Nanobody variants against a bacterial (2Fe-2S)-binding protein

The target was a bacterial (2Fe-2S)-binding protein: MPKLTVEGVGEFEVPAGKRLVLALVDEAGVDQLHACGGKAACTTCKVEFVSGEPDQMTEAEKRVLAAKGLSGVRLSCQIACDADLAVRCVSRFAGSGRKNAGTRPGDAIDPPPAWTTKG

The starting nanobody, numbered sequentially along the chain, was: ELQLVESGGGLVQAGGSLTVSCAASGRSFDLYNMAWSRQAPGKERELVAGITFIGYPRYADTVKGRFTISRDNAKNTLYLQMNSLKPEDTAMYYCAASERGDPLKPEAYDYWGQGTQVTVSG

A model of the two together, with the target as the first chain:
Amino acid sequence: MPKLTVEGVGEFEVPAGKRLVLALVDEAGVDQLHACGGKAACTTCKVEFVSGEPDQMTEAEKRVLAAKGLSGVRLSCQIACDADLAVRCVSRFAGSGRKNAGTRPGDAIDPPPAWTTKG
Amino acid sequence: ELQLVESGGGLVQAGGSLTVSCAASGRSFDLYNMAWSRQAPGKERELVAGITFIGYPRYADTVKGRFTISRDNAKNTLYLQMNSLKPEDTAMYYCAASERGDPLKPEAYDYWGQGTQVTVSG
Repeated sequence: MPKLTVEGVGEFEVPAGKRLVLALVDEAGVDQLHACGGKAACTTCKVEFVSGEPDQMTEAEKRVLAAKGLSGVRLSCQIACDADLAVRCVSRFAGSGRKNAGTRPGDAIDPPPAWTTKG
Repeated sequence: ELQLVESGGGLVQAGGSLTVSCAASGRSFDLYNMAWSRQAPGKERELVAGITFIGYPRYADTVKGRFTISRDNAKNTLYLQMNSLKPEDTAMYYCAASERGDPLKPEAYDYWGQGTQVTVSG
């Protein structure tokens, strides 16, 4: 099983292929924001990688990050846990002023992924 | 600060087609998720189509295959092409905008227009 390390929280074994956003909530127990329900319609699921950042991303992730002018972060709803990952949760419900963390994302990456490289 | 104005509604025969438009004024139209909702007399407001700020469309099952949502960021305009119209499609159609939230949840939308009436006869 892949290992998910969350800085300041712990290390967790996660099912291979699980959406990173779901592993953060389920295995790590983090109050990770996911306001749009993992539909690539926001950036609240953003994380910073410490190690193990995949060199691939979905076209949806690439376009969202470009449209919002974000660098140095990845969208956890667009990433599957296929190898060991270490991340920092930088977008948390606590202190956000929000009513809740968002609609729970589905099990599969949404929109259906079209894979590309980061650059 | 984002203002939304719908137009293009009218009376159309069952089986016909109609396009409604939503003109947005204000900054950063291209950063908003957009949607069309409708409300028939005596019914709850229903989201029928949404389109994310990166252009990914989603449809309610009741309109899938008949309606097409699109956006023209250069003109700050949202469109809904409605084909194969039925009397059940008769409603006030509203444009909505949100920076985030589930695109098919009405509570996710912060900005709303005043609506344009679509009436399908027959």

All structures and binding outcomes here are computational estimates, and none has been measured.

The first mutant combined N33V in CDR1 with F53D in CDR2. N33 had hydrogen-bonded to the backbone of target A41, while F53 lay against target A41, V64, A67 and K68. Predicted affinity fell sharply, and the nanobody could not be placed reliably. Valine has no side-chain hydrogen-bonding group, and aspartate brings charge to a largely nonpolar patch, so either could have been responsible.

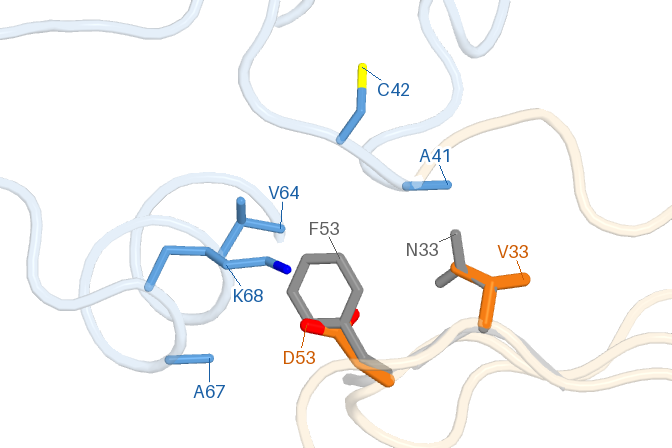
F53D and N33V laid onto the earlier pose, with old side chains gray, new ones orange, and target A41, C42, V64, A67 and K68 blue. Only one of the repeated predictions is pictured each time, with dashes for its possible hydrogen bonds; some don't hold up in repeat predictions, and the text doesn't count them.

P103I replaced a CDR3 proline that rested on target K39 and A41. This mutant ranked lower than the starting design. Isoleucine only grazed A41, and the neighboring binder residue D102 lost its hydrogen bond to target T103. The proline ring probably both supplied contact and held the loop in shape.

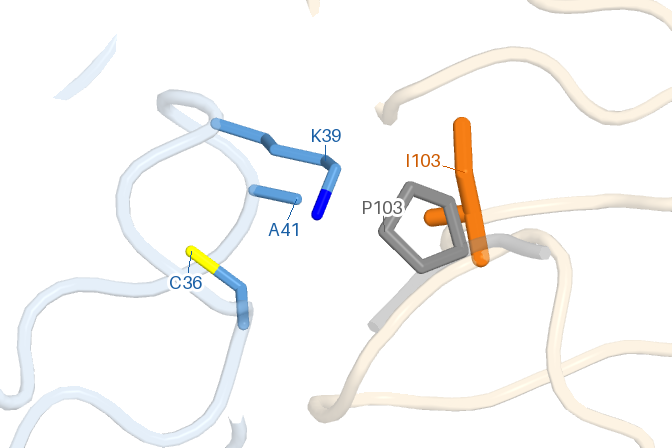
P103I beside target C36, K39 and A41.

S98N changed a CDR3 serine that had no consistent contact with the target. Predicted affinity rose, and this became the best design so far. The asparagine made no consistent contact either, so the interface offered no explanation for the gain.

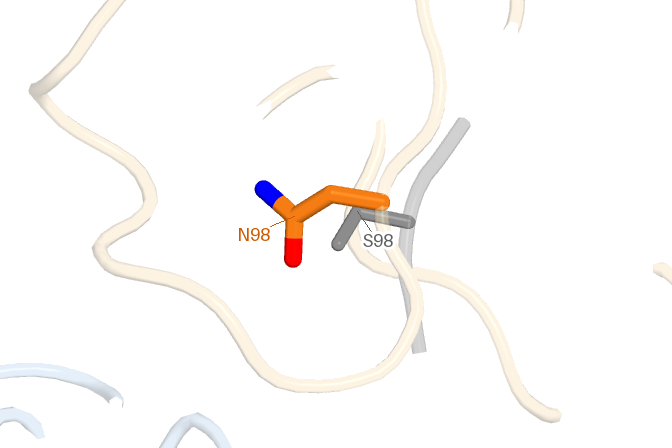
S98N, with no target residue near enough to be drawn.

On that background, F53L put leucine in place of the ring lying across target A41, V64, A67 and K68. The substitution was expected to reduce affinity greatly, and no dependable binding geometry emerged. Hydrophobic character alone was apparently insufficient, perhaps because leucine lacks the particular shape that let phenylalanine span the target's loop and helix.

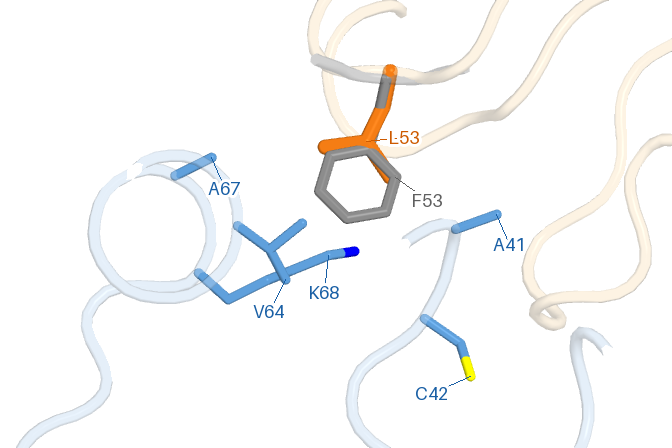
F53L laid onto the earlier pose, among target A41, C42, V64, A67 and K68.

The next mutant paired I54S with D102M. In CDR2, I54 had sat against target A60, R63 and V64, with a backbone hydrogen bond to R63. In CDR3, D102 had touched target C36, formed a salt bridge with K39 and hydrogen-bonded to T103. The pair ranked far lower. The nanobody adopted a different pose, with S54 hydrogen-bonding to target D26 and the V25 backbone, and M102 making a main-chain hydrogen bond with target A28. Removing a nonpolar anchor and a charge pair together probably left too little to hold the original arrangement.

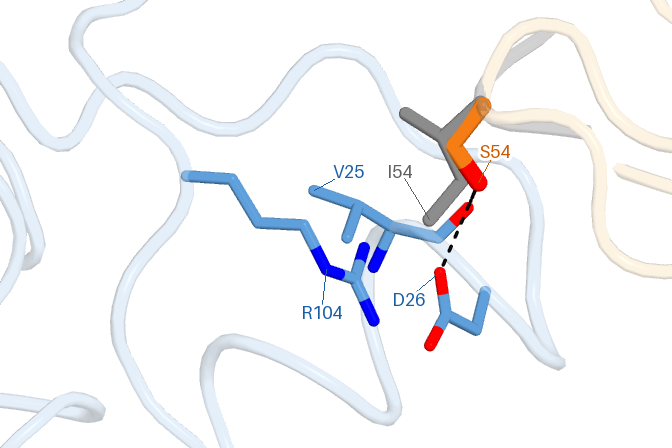
I54S near target V25, D26 and R104, with the earlier binder laid onto the mutant's pose.

P103V exchanged the proline against target K39 and A41 for a small branched residue. Predicted affinity dropped steeply. Valine made only marginal contact with A41, binder D102 lost its hydrogen bond to target T103, and binder L104 came away from target K39. As with isoleucine, the effect spread along the loop, suggesting that proline's constrained backbone positioned its neighbors.

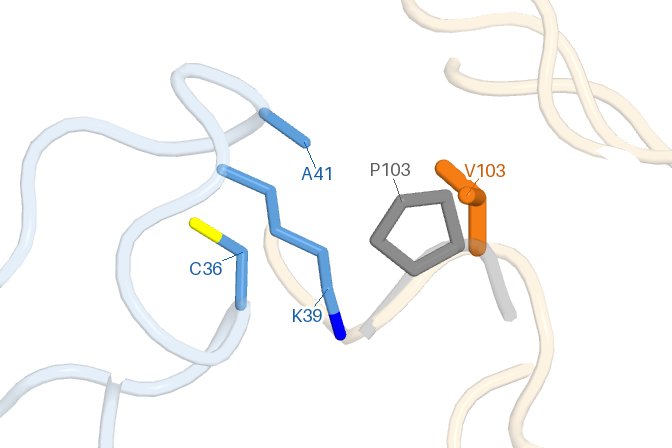
P103V with target C36, K39 and A41.

D102S altered only the aspartate that engaged target C36, K39 and T103. It ranked far below the best design so far and yielded no convincing pose. Serine can hydrogen-bond, but it is short and neutral, so the missing salt bridge to K39 was a likely cause.

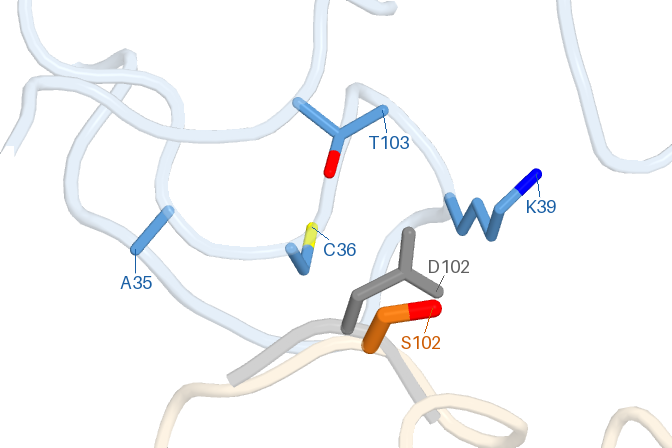
D102S near target A35, C36, K39 and T103.

N33I and I54V came together, changing the asparagine bonded to the backbone of target A41 and the isoleucine against target A60, R63 and V64. A large fall in predicted affinity followed, and the binding mode was uncertain. The loss of the amide, the smaller nonpolar side chain at 54, or both could have accounted for it.

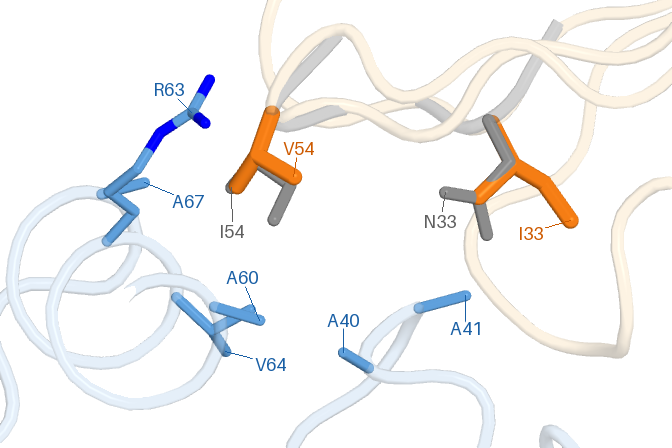
I54V and N33I laid onto the earlier pose, with target A40, A41, A60, R63, V64 and A67.

G101S added a side chain to a CDR3 glycine that brushed target A35, C36 and A41. This was expected to reduce affinity severely, and the complex could not be modelled with confidence. Despite its light contacts, glycine may have been needed because space was tight or because the loop required backbone angles that other residues adopt poorly.

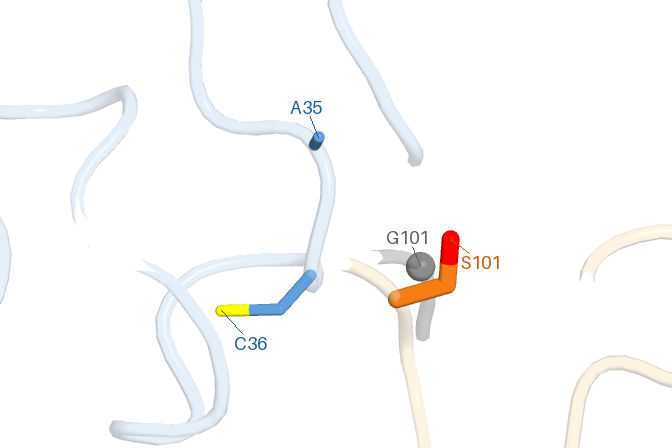
G101S next to target A35 and C36.

D102Q placed a neutral amide where the carboxylate had paired with target K39 and hydrogen-bonded to target T103. The mutant ranked much lower, with no well-defined pose. Taken with the serine result, this suggested that polarity was not enough and that the site favored aspartate's charge, and possibly its length.

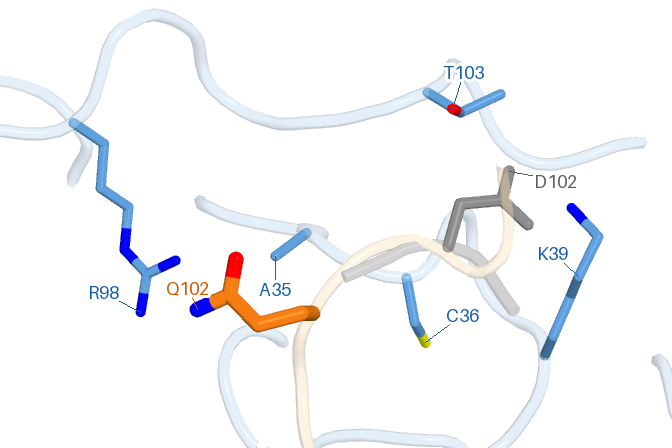
D102Q laid onto the earlier pose, beside target A35, C36, K39, R98 and T103.

The next mutant carried D30E in CDR1 and R100Y in CDR3. D30 had no persistent target contact, whereas R100 lay against target R98, bringing positive charges close together. Predicted affinity rose, and both substitutions were carried forward. E30 also lacked a persistent contact, while Y100 lightly touched target A35, C36, A41, C42 and R98. Relief of charge repulsion was a plausible reason, although neither substitution was tested alone.

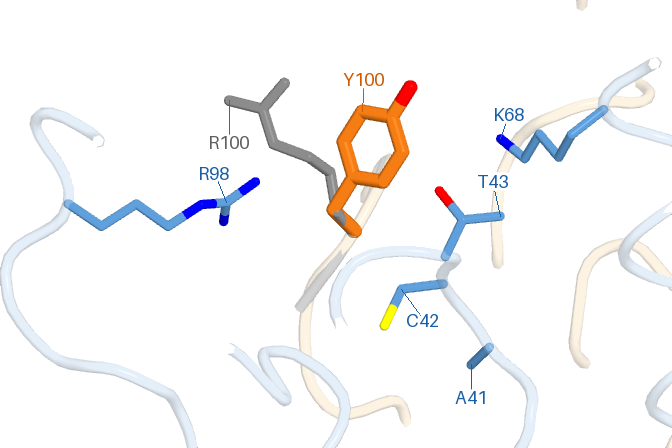
R100Y among target A41, C42, T43, K68 and R98.

L104T changed a CDR3 leucine that leaned on target K39. The substitution was expected to enhance affinity and joined the best design so far. Threonine kept the same partner, so the contacts did not explain the difference. A smaller, partly polar but uncharged side chain may simply have been better suited to these surroundings.

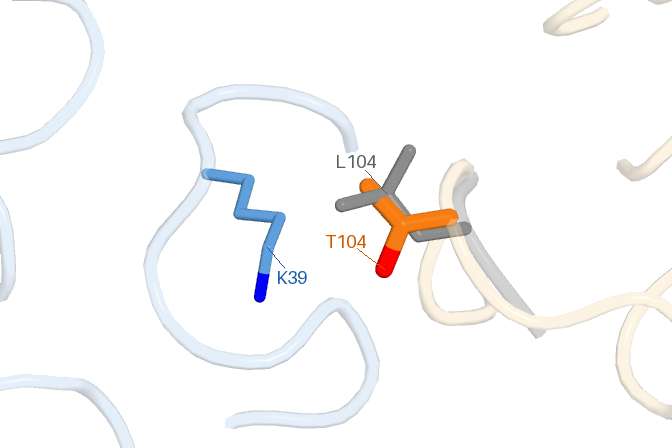
L104T beside target K39.

I54L moved the branch point of the side chain seated on target A60, R63 and V64. Predicted affinity fell markedly. Leucine still touched R63 and V64 and made a backbone hydrogen bond to R63, but it no longer contacted A60, which binder Y56 now met instead. Since leucine and isoleucine are isomers, this helical surface seemed to select for isoleucine's shape.

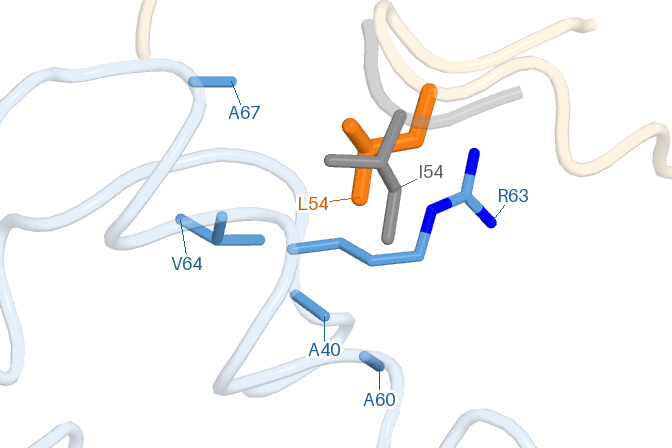
I54L with target A40, A60, R63, V64 and A67.

Y100I was then combined with D102L. In the best design so far, Y100 rested on target R98 and shared a main-chain hydrogen bond with target C36, while D102 engaged target C36, K39 and T103. The mutant ranked far lower and had no trustworthy pose. Earlier results at 102 suggested that losing the aspartate could have been enough, leaving the effect of Y100I unknown.

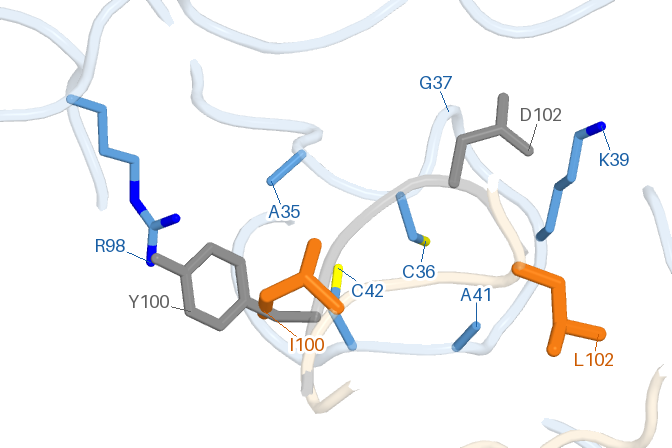
Y100I and D102L near target A35, C36, G37, K39, A41, C42 and R98.

T104E introduced an acid in place of the threonine touching target K39. Predicted affinity fell. Glutamate still lay against the lysine but formed no salt bridge with it, and its charge came close to target D110. Repulsion from that aspartate probably outweighed any attraction to K39.

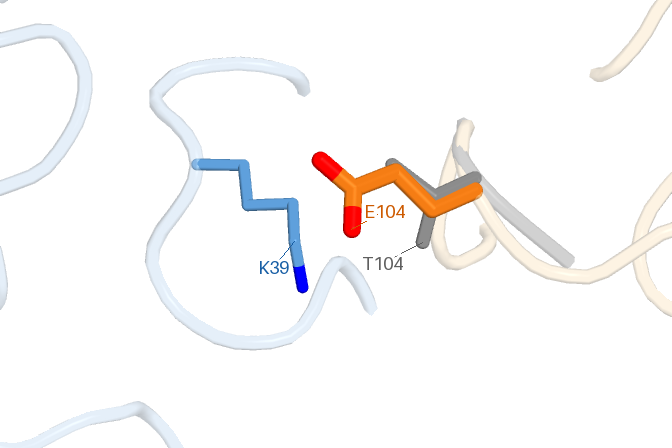
T104E beside target K39.

F53W and I54Q changed two adjacent CDR2 residues at once. F53 had covered target A41, C42, V64, A67 and K68, and I54 had lain against target A60, R63 and V64. This mutant ranked far below the best design so far, and no reliable arrangement of the complex emerged. The larger ring may not have fitted, or glutamine may have been too polar for the helix face, but the two effects could not be separated.

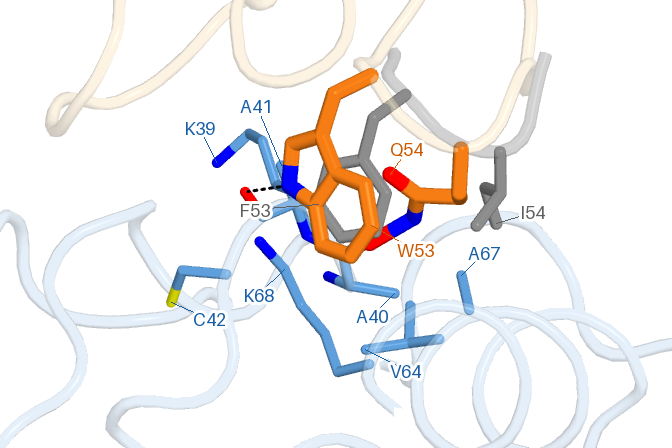
F53W and I54Q with target K39, A40, A41, C42, V64, A67 and K68.

N33Y put an aromatic ring where asparagine had hydrogen-bonded to the backbone of target A41. It was expected to reduce affinity greatly, and the nanobody's placement became uncertain. Tyrosine probably could not reproduce the bond that a short amide made to the target's main chain, and its bulk may have added crowding.

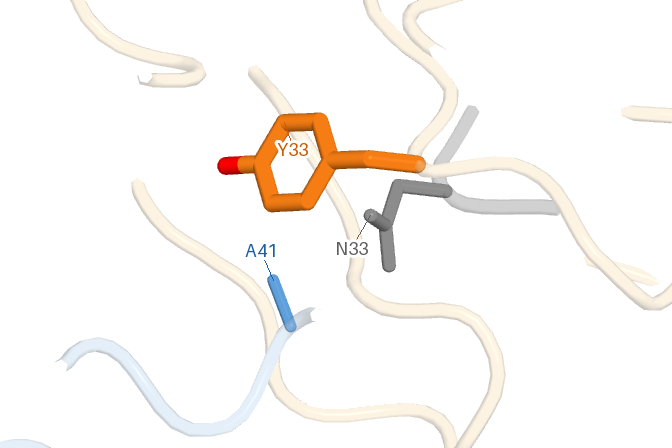
N33Y next to target A41.

G101F and P103W replaced the CDR3 glycine that skimmed target A35, C36 and A41 and the proline resting on target K39 and A41. Predicted affinity fell sharply. F101 only grazed C36, and W103 scarcely reached K39. Binder L31 lost its packing against target K68, as did binder D102 and T104 against target K39. In CDR2, T52 now met target A41, while Y56 touched target A60 and hydrogen-bonded to R63. The two large rings probably displaced CDR3, and the added CDR2 contacts apparently did not compensate.

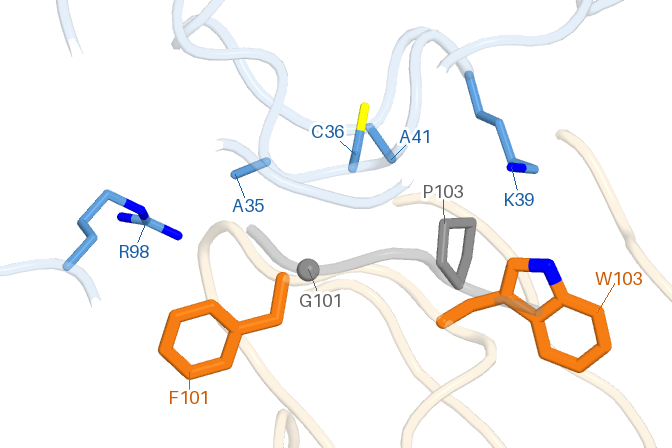
G101F and P103W among target A35, C36, K39, A41 and R98.

The best design overall carried D30E, S98N, R100Y and L104T, ranked far higher than the start, and had a confidently predicted interface. Its sequence was: ELQLVESGGGLVQAGGSLTVSCAASGRSFELYNMAWSRQAPGKERELVAGITFIGYPRYADTVKGRFTISRDNAKNTLYLQMNSLKPEDTAMYYCAANEYGDPTKPEAYDYWGQGTQVTVSG

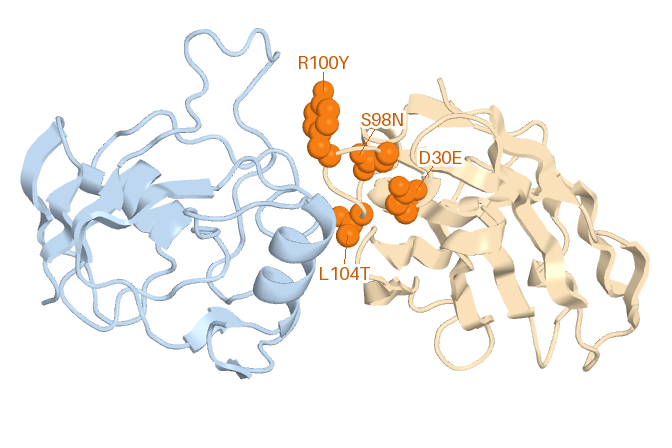
The whole final complex, with the target pale blue, the binder pale orange, and the side chains that differ from the start as orange spheres.

The predictions favored a binder that held both the target's helix and its loop around K39 and A41. On the helix, they preferred phenylalanine at binder position 53 and isoleucine at 54, and even leucine was a poor substitute for either. On the loop, they preferred asparagine at 33 to bond with the target A41 backbone, and aspartate at 102 to engage target K39 and T103, flanked by glycine at 101 and proline at 103. Binder L31 on target K68, Y56 on target P111 and the salt bridge from R58 to target D110 completed the interface, although none was varied.

Around that core, the predictions favored threonine at binder position 104, asparagine at 98 for reasons the contacts did not reveal, and tyrosine over arginine at 100, a change seen only alongside D30E. They argued against removing the charge at 102, adding a side chain at 101, replacing the proline or reshaping the nonpolar pair in CDR2, and suggested keeping like charges away from target R98 and D110.